Student: The target is an antibiotic biosynthesis monooxygenase from Bacteroidota, possibly just one domain of it. Its sequence is: MKKLTIVAKLKAQKGKESETRKALEALIPITLKEEGCLEYRLHVNTDNEGEFMFYENWTSHDLWQKHMNNTHLQDFVAKMDQFVDGDIDLSTWFEG

The starting binder is a 122-residue nanobody: QVQLVESGGGLVQAGGSLRLSCAASGRVFSIMQTGWFRQAPGKERDIVAAISVEDGRTYYADSVKGRFTISRDNAKNTVYLQMNSLKPEDTAVYYCNAIYIDKDGQRLKRSWGQGTQVTVSS

The two are predicted to dock like this:
Amino acid sequence: MKKLTIVAKLKAQKGKESETRKALEALIPITLKEEGCLEYRLHVNTDNEGEFMFYENWTSHDLWQKHMNNTHLQDFVAKMDQFVDGDIDLSTWFEG
Amino acid sequence: QVQLVESGGGLVQAGGSLRLSCAASGRVFSIMQTGWFRQAPGKERDIVAAISVEDGRTYYADSVKGRFTISRDNAKNTVYLQMNSLKPEDTAVYYCNAIYIDKDGQRLKRSWGQGTQVTVSS
């Protein structure tokens, strides 16, 4: 199985940067316990503290898709319109 | 893109009931959630209820718990909102919503319907 790298990018709504960061940080300890999660790290854009990026590594694409359907992720997406601006960009990568 | 069409709105007396429907169509990689939001005049659009497509798990705003029930017919790709014990403060435009991963797998996106008016008279 090839290790899968995910880059997920999103922006907070104006004035919601702290709330967004807290919601994203709350995902970290739960996600790190999921089967197949090798790495799950939150980053903040150097020029825009309201722009966030998750750098993720998973043992397989299937286990990453299971993560996307887990309860804590579903709870986040149900509420994200309250503090996230627009869409979340997802990109998938293999190590070169 | 996911396209959403709502129906079932109308005028009802306080204490009455309505059932909203929303049919989803379009090509996607996966739909993760469908749900309902509402917007009263001069107010922000707020979540009412959501349902996870994979496992049927539900979310409700506190203001509607016990009165509203969200459900989904996977065969028809349709989500419903049963609204009971309606109050004048439930008056709003109700919007169907879907959260999905697009056909190319590159965006977690949100689509909205055009809305259906619910008016609850006292």

Which part of the target is the site?

Tutor: Mainly the helical stretch from M68 to Q82 and the nearby strand from I88 to T92, plus loop residues K16 and D87. Numbering runs sequentially along each chain, not by an antibody scheme. All structures and binding outcomes here are computed, and none is measured. Each variant is compared with the parent, the best design so far.

Student: What does R107N do in the binder's CDR3?

Tutor: Predicted affinity decreases. The swap trades a long, positive side chain for a short, neutral amide. Neither the starting design nor the variant has a reliable placement on the target, so no contact can explain the drop.

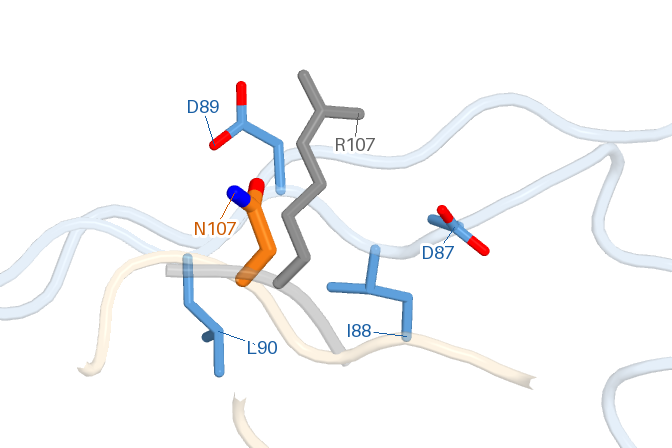
Binder swap R107N near target D87, I88, D89 and L90, with the old side chain gray, the new one orange and target residues blue. Here and below, any dashes link polar atoms that lie close in one sampled model; the text goes by what most predictions agree on, which may be fewer bonds.

Student: And K109F, in the same loop?

Tutor: It also decreases predicted affinity. An aromatic ring replaces a flexible, charged lysine, but how the proteins meet remains uncertain, and so does the cause.

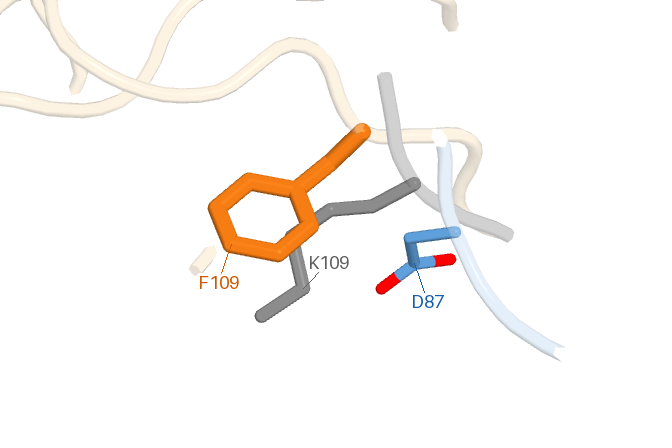
Binder swap K109F with target D87.

Student: What about S52N in CDR2 together with L108F in CDR3?

Tutor: The pair brings a decrease in predicted affinity. Both side chains grow, but with no trustworthy pose and two simultaneous swaps, neither can be singled out.

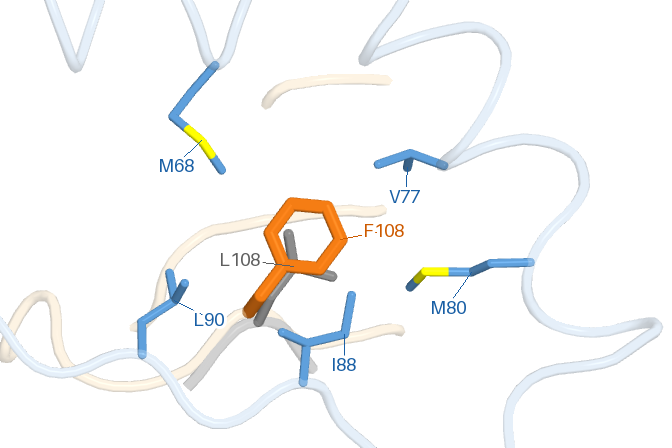
Binder swap L108F with target M68, V77, M80, I88 and L90.

Student: Suppose the only swap is L108N.

Tutor: Predicted affinity decreases here too. Asparagine is close to leucine in size but polar, so losing hydrophobic character might matter. The pose is too uncertain to confirm that.

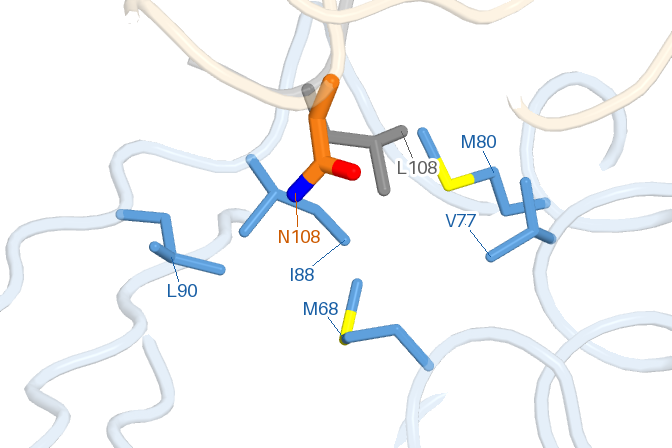
Binder swap L108N with target M68, V77, M80, I88 and L90.

Student: How does S52D fare?

Tutor: With this swap, predicted affinity decreases. It puts a negative charge where CDR2 has a small hydroxyl, and there is still no dependable interface to interpret.

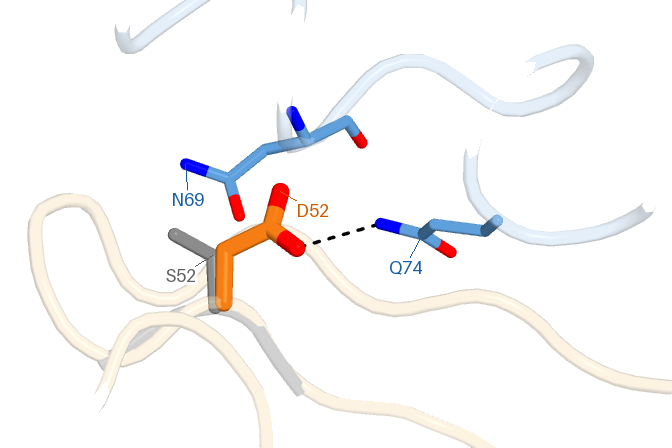
Binder swap S52D with target N69 and Q74, the old binder superimposed on the new pose.

Student: And S52G combined with L108F?

Tutor: Again predicted affinity decreases, with the pose unresolved. Both variants containing L108F fall behind, but each also alters binder S52, so the phenylalanine's own effect is unknown. The starting design remains the parent.

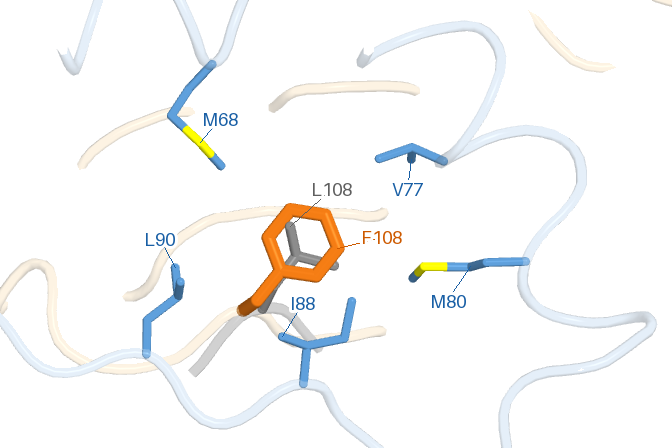
Binder swap L108F, from the variant with S52G, with target M68, V77, M80, I88 and L90.

Student: What happens with R57H in CDR2?

Tutor: Predicted affinity increases greatly, and the nanobody now takes a well-defined position. Binder H57 rests against target T71 and hydrogen bonds to target D75. A compact ring that can both pack and donate a hydrogen bond plausibly suits this helical surface better than a long, mobile arginine, though the arginine has no reliable contacts to compare. This variant becomes the parent.

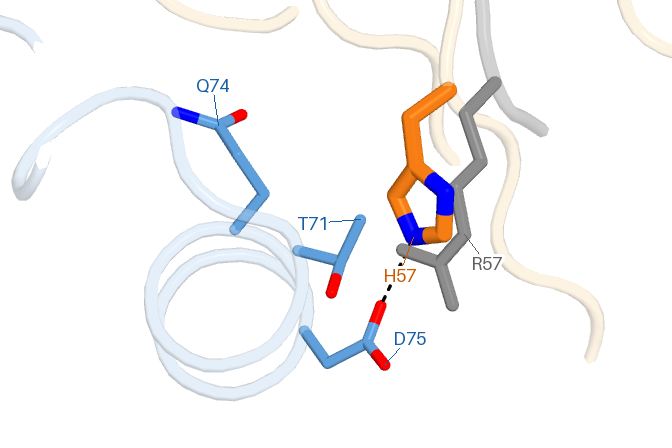
Binder swap R57H with target T71, Q74 and D75.

Student: What does D55N do, two residues away?

Tutor: It increases predicted affinity. Binder D55 only grazes target N69, whereas N55 hydrogen bonds to that residue's backbone. The amide keeps aspartate's shape while adding a hydrogen bond donor, a likely reason for the gain. Elsewhere, binder Q33 picks up packing against target V77, and binder R45 loses its salt bridge with target D81. The parent now carries R57H and D55N.

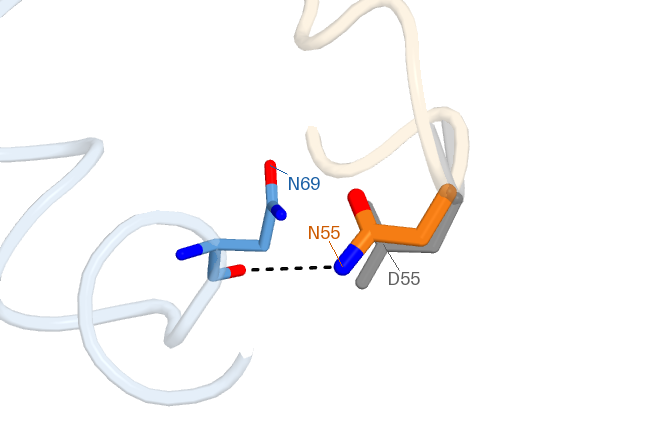
Binder swap D55N with target N69.

Student: How about E54L in CDR2 with L108G in CDR3?

Tutor: Predicted affinity decreases sharply. Binder position 54 lies against target N69 either way. Binder L108, however, makes a backbone-to-backbone hydrogen bond with target I88, while G108 hardly reaches target D87 and I88. Glycine still has the backbone atoms for that bond, so its flexibility may be loosening the loop. Binder Q33 and I99 also lose their packing on target V77 and M80, respectively, and binder I47 loses its backbone hydrogen bond to target Q82. The glycine is the likelier cause, but it is not tested alone.

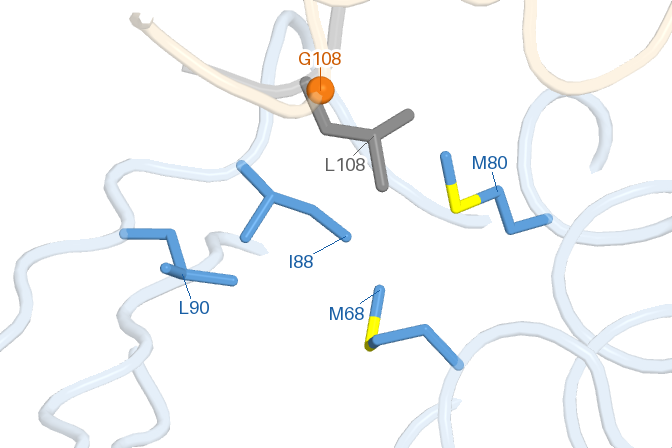
Binder swap L108G with target M68, M80, I88 and L90.

Student: And R110L in CDR3?

Tutor: That gives a large decrease in predicted affinity. Binder R110 packs against target M80 and D81, forms a salt bridge with D81 and hydrogen bonds to the backbone of target G86. Leucine keeps only the packing, which suggests that this acidic spot wants a polar partner. Binder R45 regains its salt bridge with target D81, but binder Q33 loses its packing on target V77, and binder I47 loses both packing and hydrogen bonding with target Q82.

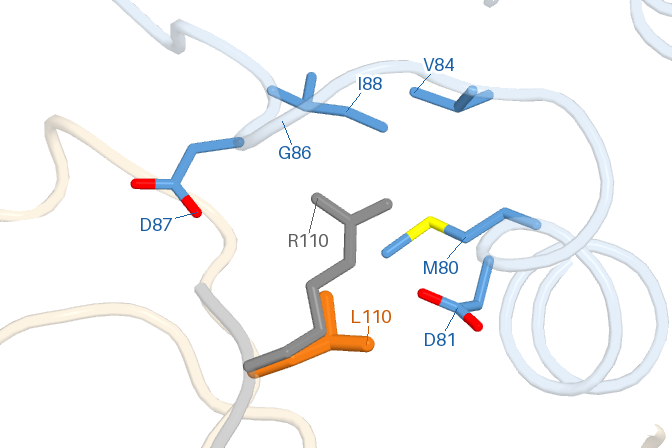
Binder swap R110L with target M80, D81, V84, G86, D87 and I88.

Student: What comes of V28T in CDR1 plus E54A in CDR2?

Tutor: Predicted affinity is essentially unchanged, so the parent stays. Binder position 28 has no lasting contact with the target in either form. Alanine at 54 touches target N69 just as glutamate does, and binder L108 gains packing on target I88. Unless the swaps offset each other, the charge at 54 seems dispensable.

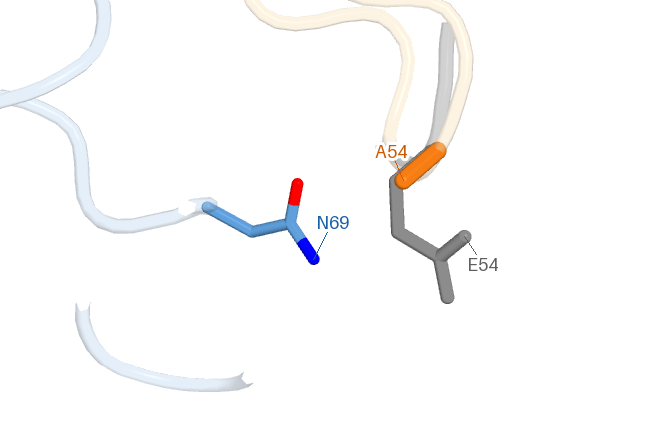
Binder swap E54A with target N69.

Student: What about Y59W in CDR2?

Tutor: Predicted affinity decreases. Binder Y59 lies across target D75, A78 and K79. Tryptophan keeps D75 and K79 but loses A78, and the backbone hydrogen bond from binder I47 to target Q82 disappears. The larger ring probably sits less snugly along the helix.

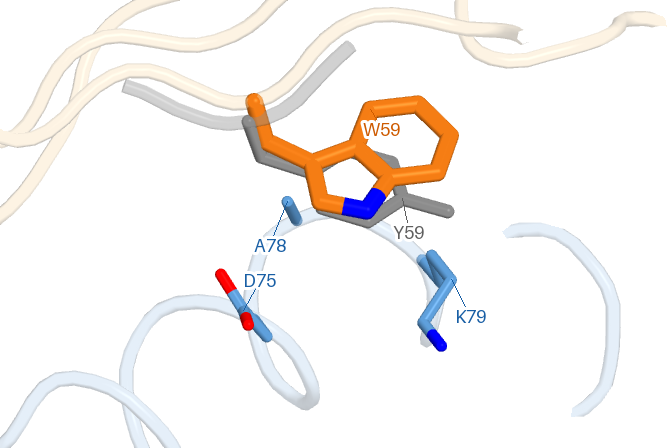
Binder swap Y59W with target D75, A78 and K79.

Student: And A50R in CDR2 alongside Q106K in CDR3?

Tutor: Together they decrease predicted affinity steeply. Binder position 106 keeps its backbone pairing with target L90. Binder R50 retains alanine's packing on target A78 and adds a salt bridge with target D75. Yet binder Q33 loses its hydrogen bond to the backbone of target A78, binder F37 comes off target D81, and binder E44 loses its salt bridge with target K16. A bulky arginine may be disturbing a close fit, although the pair does not isolate it. A new salt bridge does not guarantee a better design.

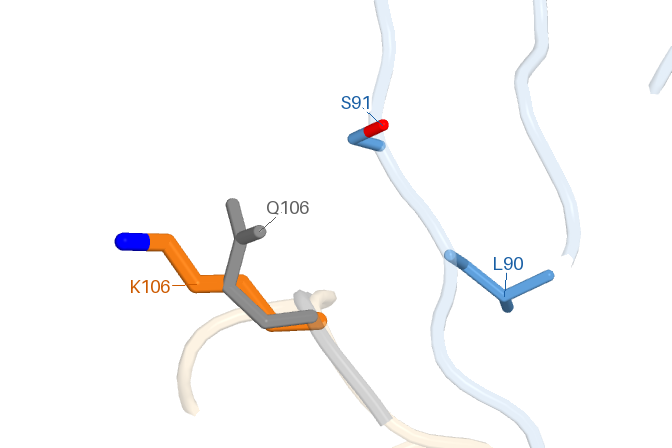
Binder swap Q106K with target L90 and S91.

Student: How do I101F and R110T, both in CDR3, work out?

Tutor: Predicted affinity increases. Binder I101 has no consistent target contact, whereas F101 reaches target L90, a good hydrophobic partner for a ring. Binder T110 gives up arginine's salt bridge with target D81, its packing on M80 and its bond to the G86 backbone. It still packs against D81 and now hydrogen bonds to it, and binder N97 gains a hydrogen bond to D81 as well.

Student: How does that square with R110L?

Tutor: Arginine and threonine can both offer target D81 a polar group, and leucine cannot, so polarity may matter more than charge. Still, the gain cannot be divided between I101F and R110T. Both go into the parent.

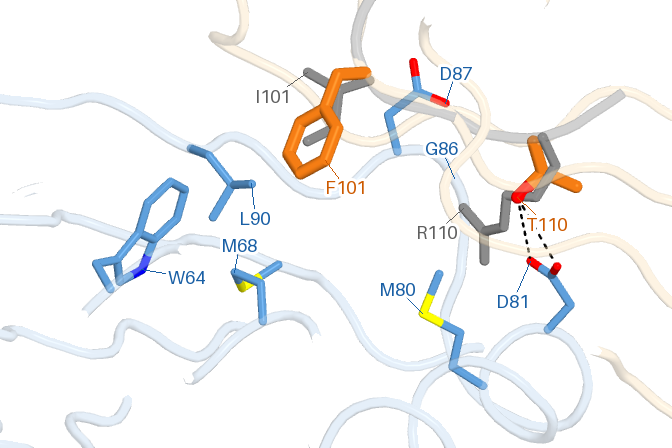
Binder swaps R110T and I101F with target W64, M68, M80, D81, G86, D87 and L90.

Student: What does Q33K do in CDR1?

Tutor: It causes a major decrease in predicted affinity. Binder Q33 hydrogen bonds to target Q74 and to the backbones of Q74 and A78, while packing against V77 and A78. Lysine keeps a bond to Q74 and packs against all of these residues, but the backbone bonds vanish. Binder S52 also stops packing on target Q74, though binder L108 gains contact with target I88. Glutamine's amide both donates and accepts hydrogen bonds, and it seems to fit this helix in a way that lysine's charged tip cannot.

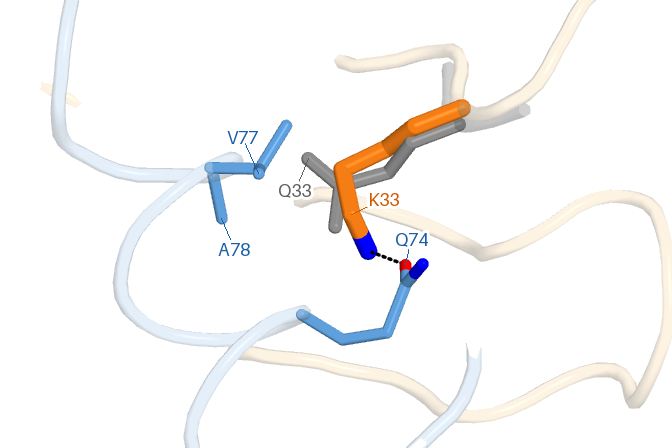
Binder swap Q33K with target Q74, V77 and A78.

Student: And Q106S in CDR3?

Tutor: Predicted affinity holds about level. Glutamine and serine make the same backbone-to-backbone hydrogen bond with target L90, which probably explains why shortening the side chain matters so little. Binder L108 adds packing on target I88, but the parent is retained.

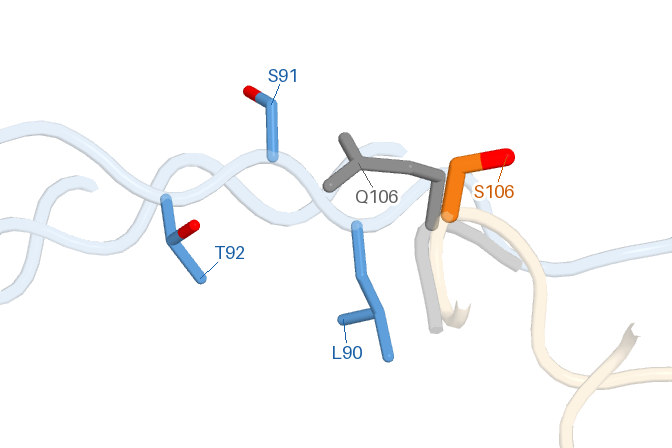
Binder swap Q106S with target L90, S91 and T92.

Student: What about R107K, next to it?

Tutor: There is no clear change in predicted affinity. Both side chains lie against target D87. Lysine adds a salt bridge with target D89, and binder L108 again gains packing on target I88. These contacts do not explain the flat outcome, and the swap is not kept.

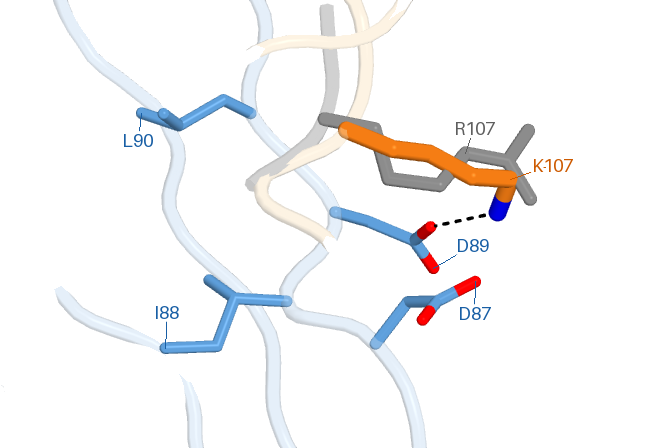
Binder swap R107K with target D87, I88, D89 and L90.

Student: Which design is best overall?

Tutor: The one with D55N, R57H, I101F and R110T. Its predicted affinity is far above that of the start, and its modelled interface is well defined. Its sequence is: QVQLVESGGGLVQAGGSLRLSCAASGRVFSIMQTGWFRQAPGKERDIVAAISVENGHTYYADSVKGRFTISRDNAKNTVYLQMNSLKPEDTAVYYCNAIYFDKDGQRLKTSWGQGTQVTVSS

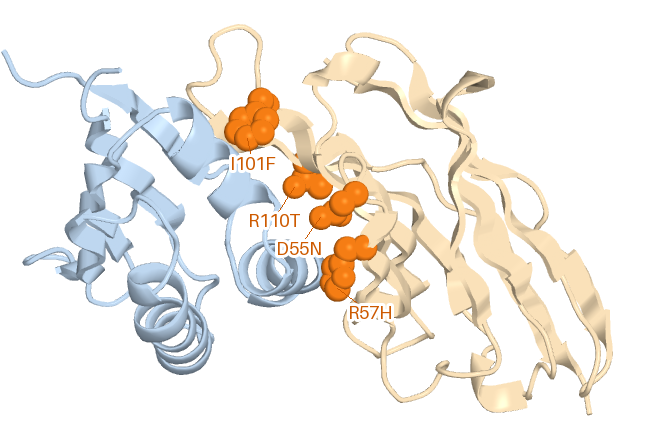
The whole final complex, with the target pale blue, the binder pale orange and side chains that differ from the start as orange spheres.

Student: So what does this target want from a binder?

Tutor: Along the helical stretch, the predictions favor compact hydrogen bonding side chains on the binder: glutamine at 33 for target Q74 and A78, asparagine at 55 for the target N69 backbone, and histidine at 57 for target T71 and D75. They favor tyrosine over tryptophan at binder 59, and probably a small residue at 50, against target A78.

Around target D81, they favor a polar partner at binder 110, supported by binder N97, with framework residues F37 and W112 packing there too. Binder I47 meets target Q82, and binder E44 pairs with target K16.

At the strand, the modelled interface has binder 106 and 108 pairing through their backbones with target L90 and I88. Hydrophobic binder residues L108 and F101 cover target L90, and binder K109 forms a salt bridge with target D87. Binder positions 28, 54 and 106 appear more forgiving, and 107 accepts either arginine or lysine.

The predictions argue against lysine at binder 33 and leucine at 110 and, less certainly because they come in pairs of swaps, arginine at 50 and glycine at 108. They favor preserving the backbone hydrogen bonds and close fit over adding bulk or an extra salt bridge.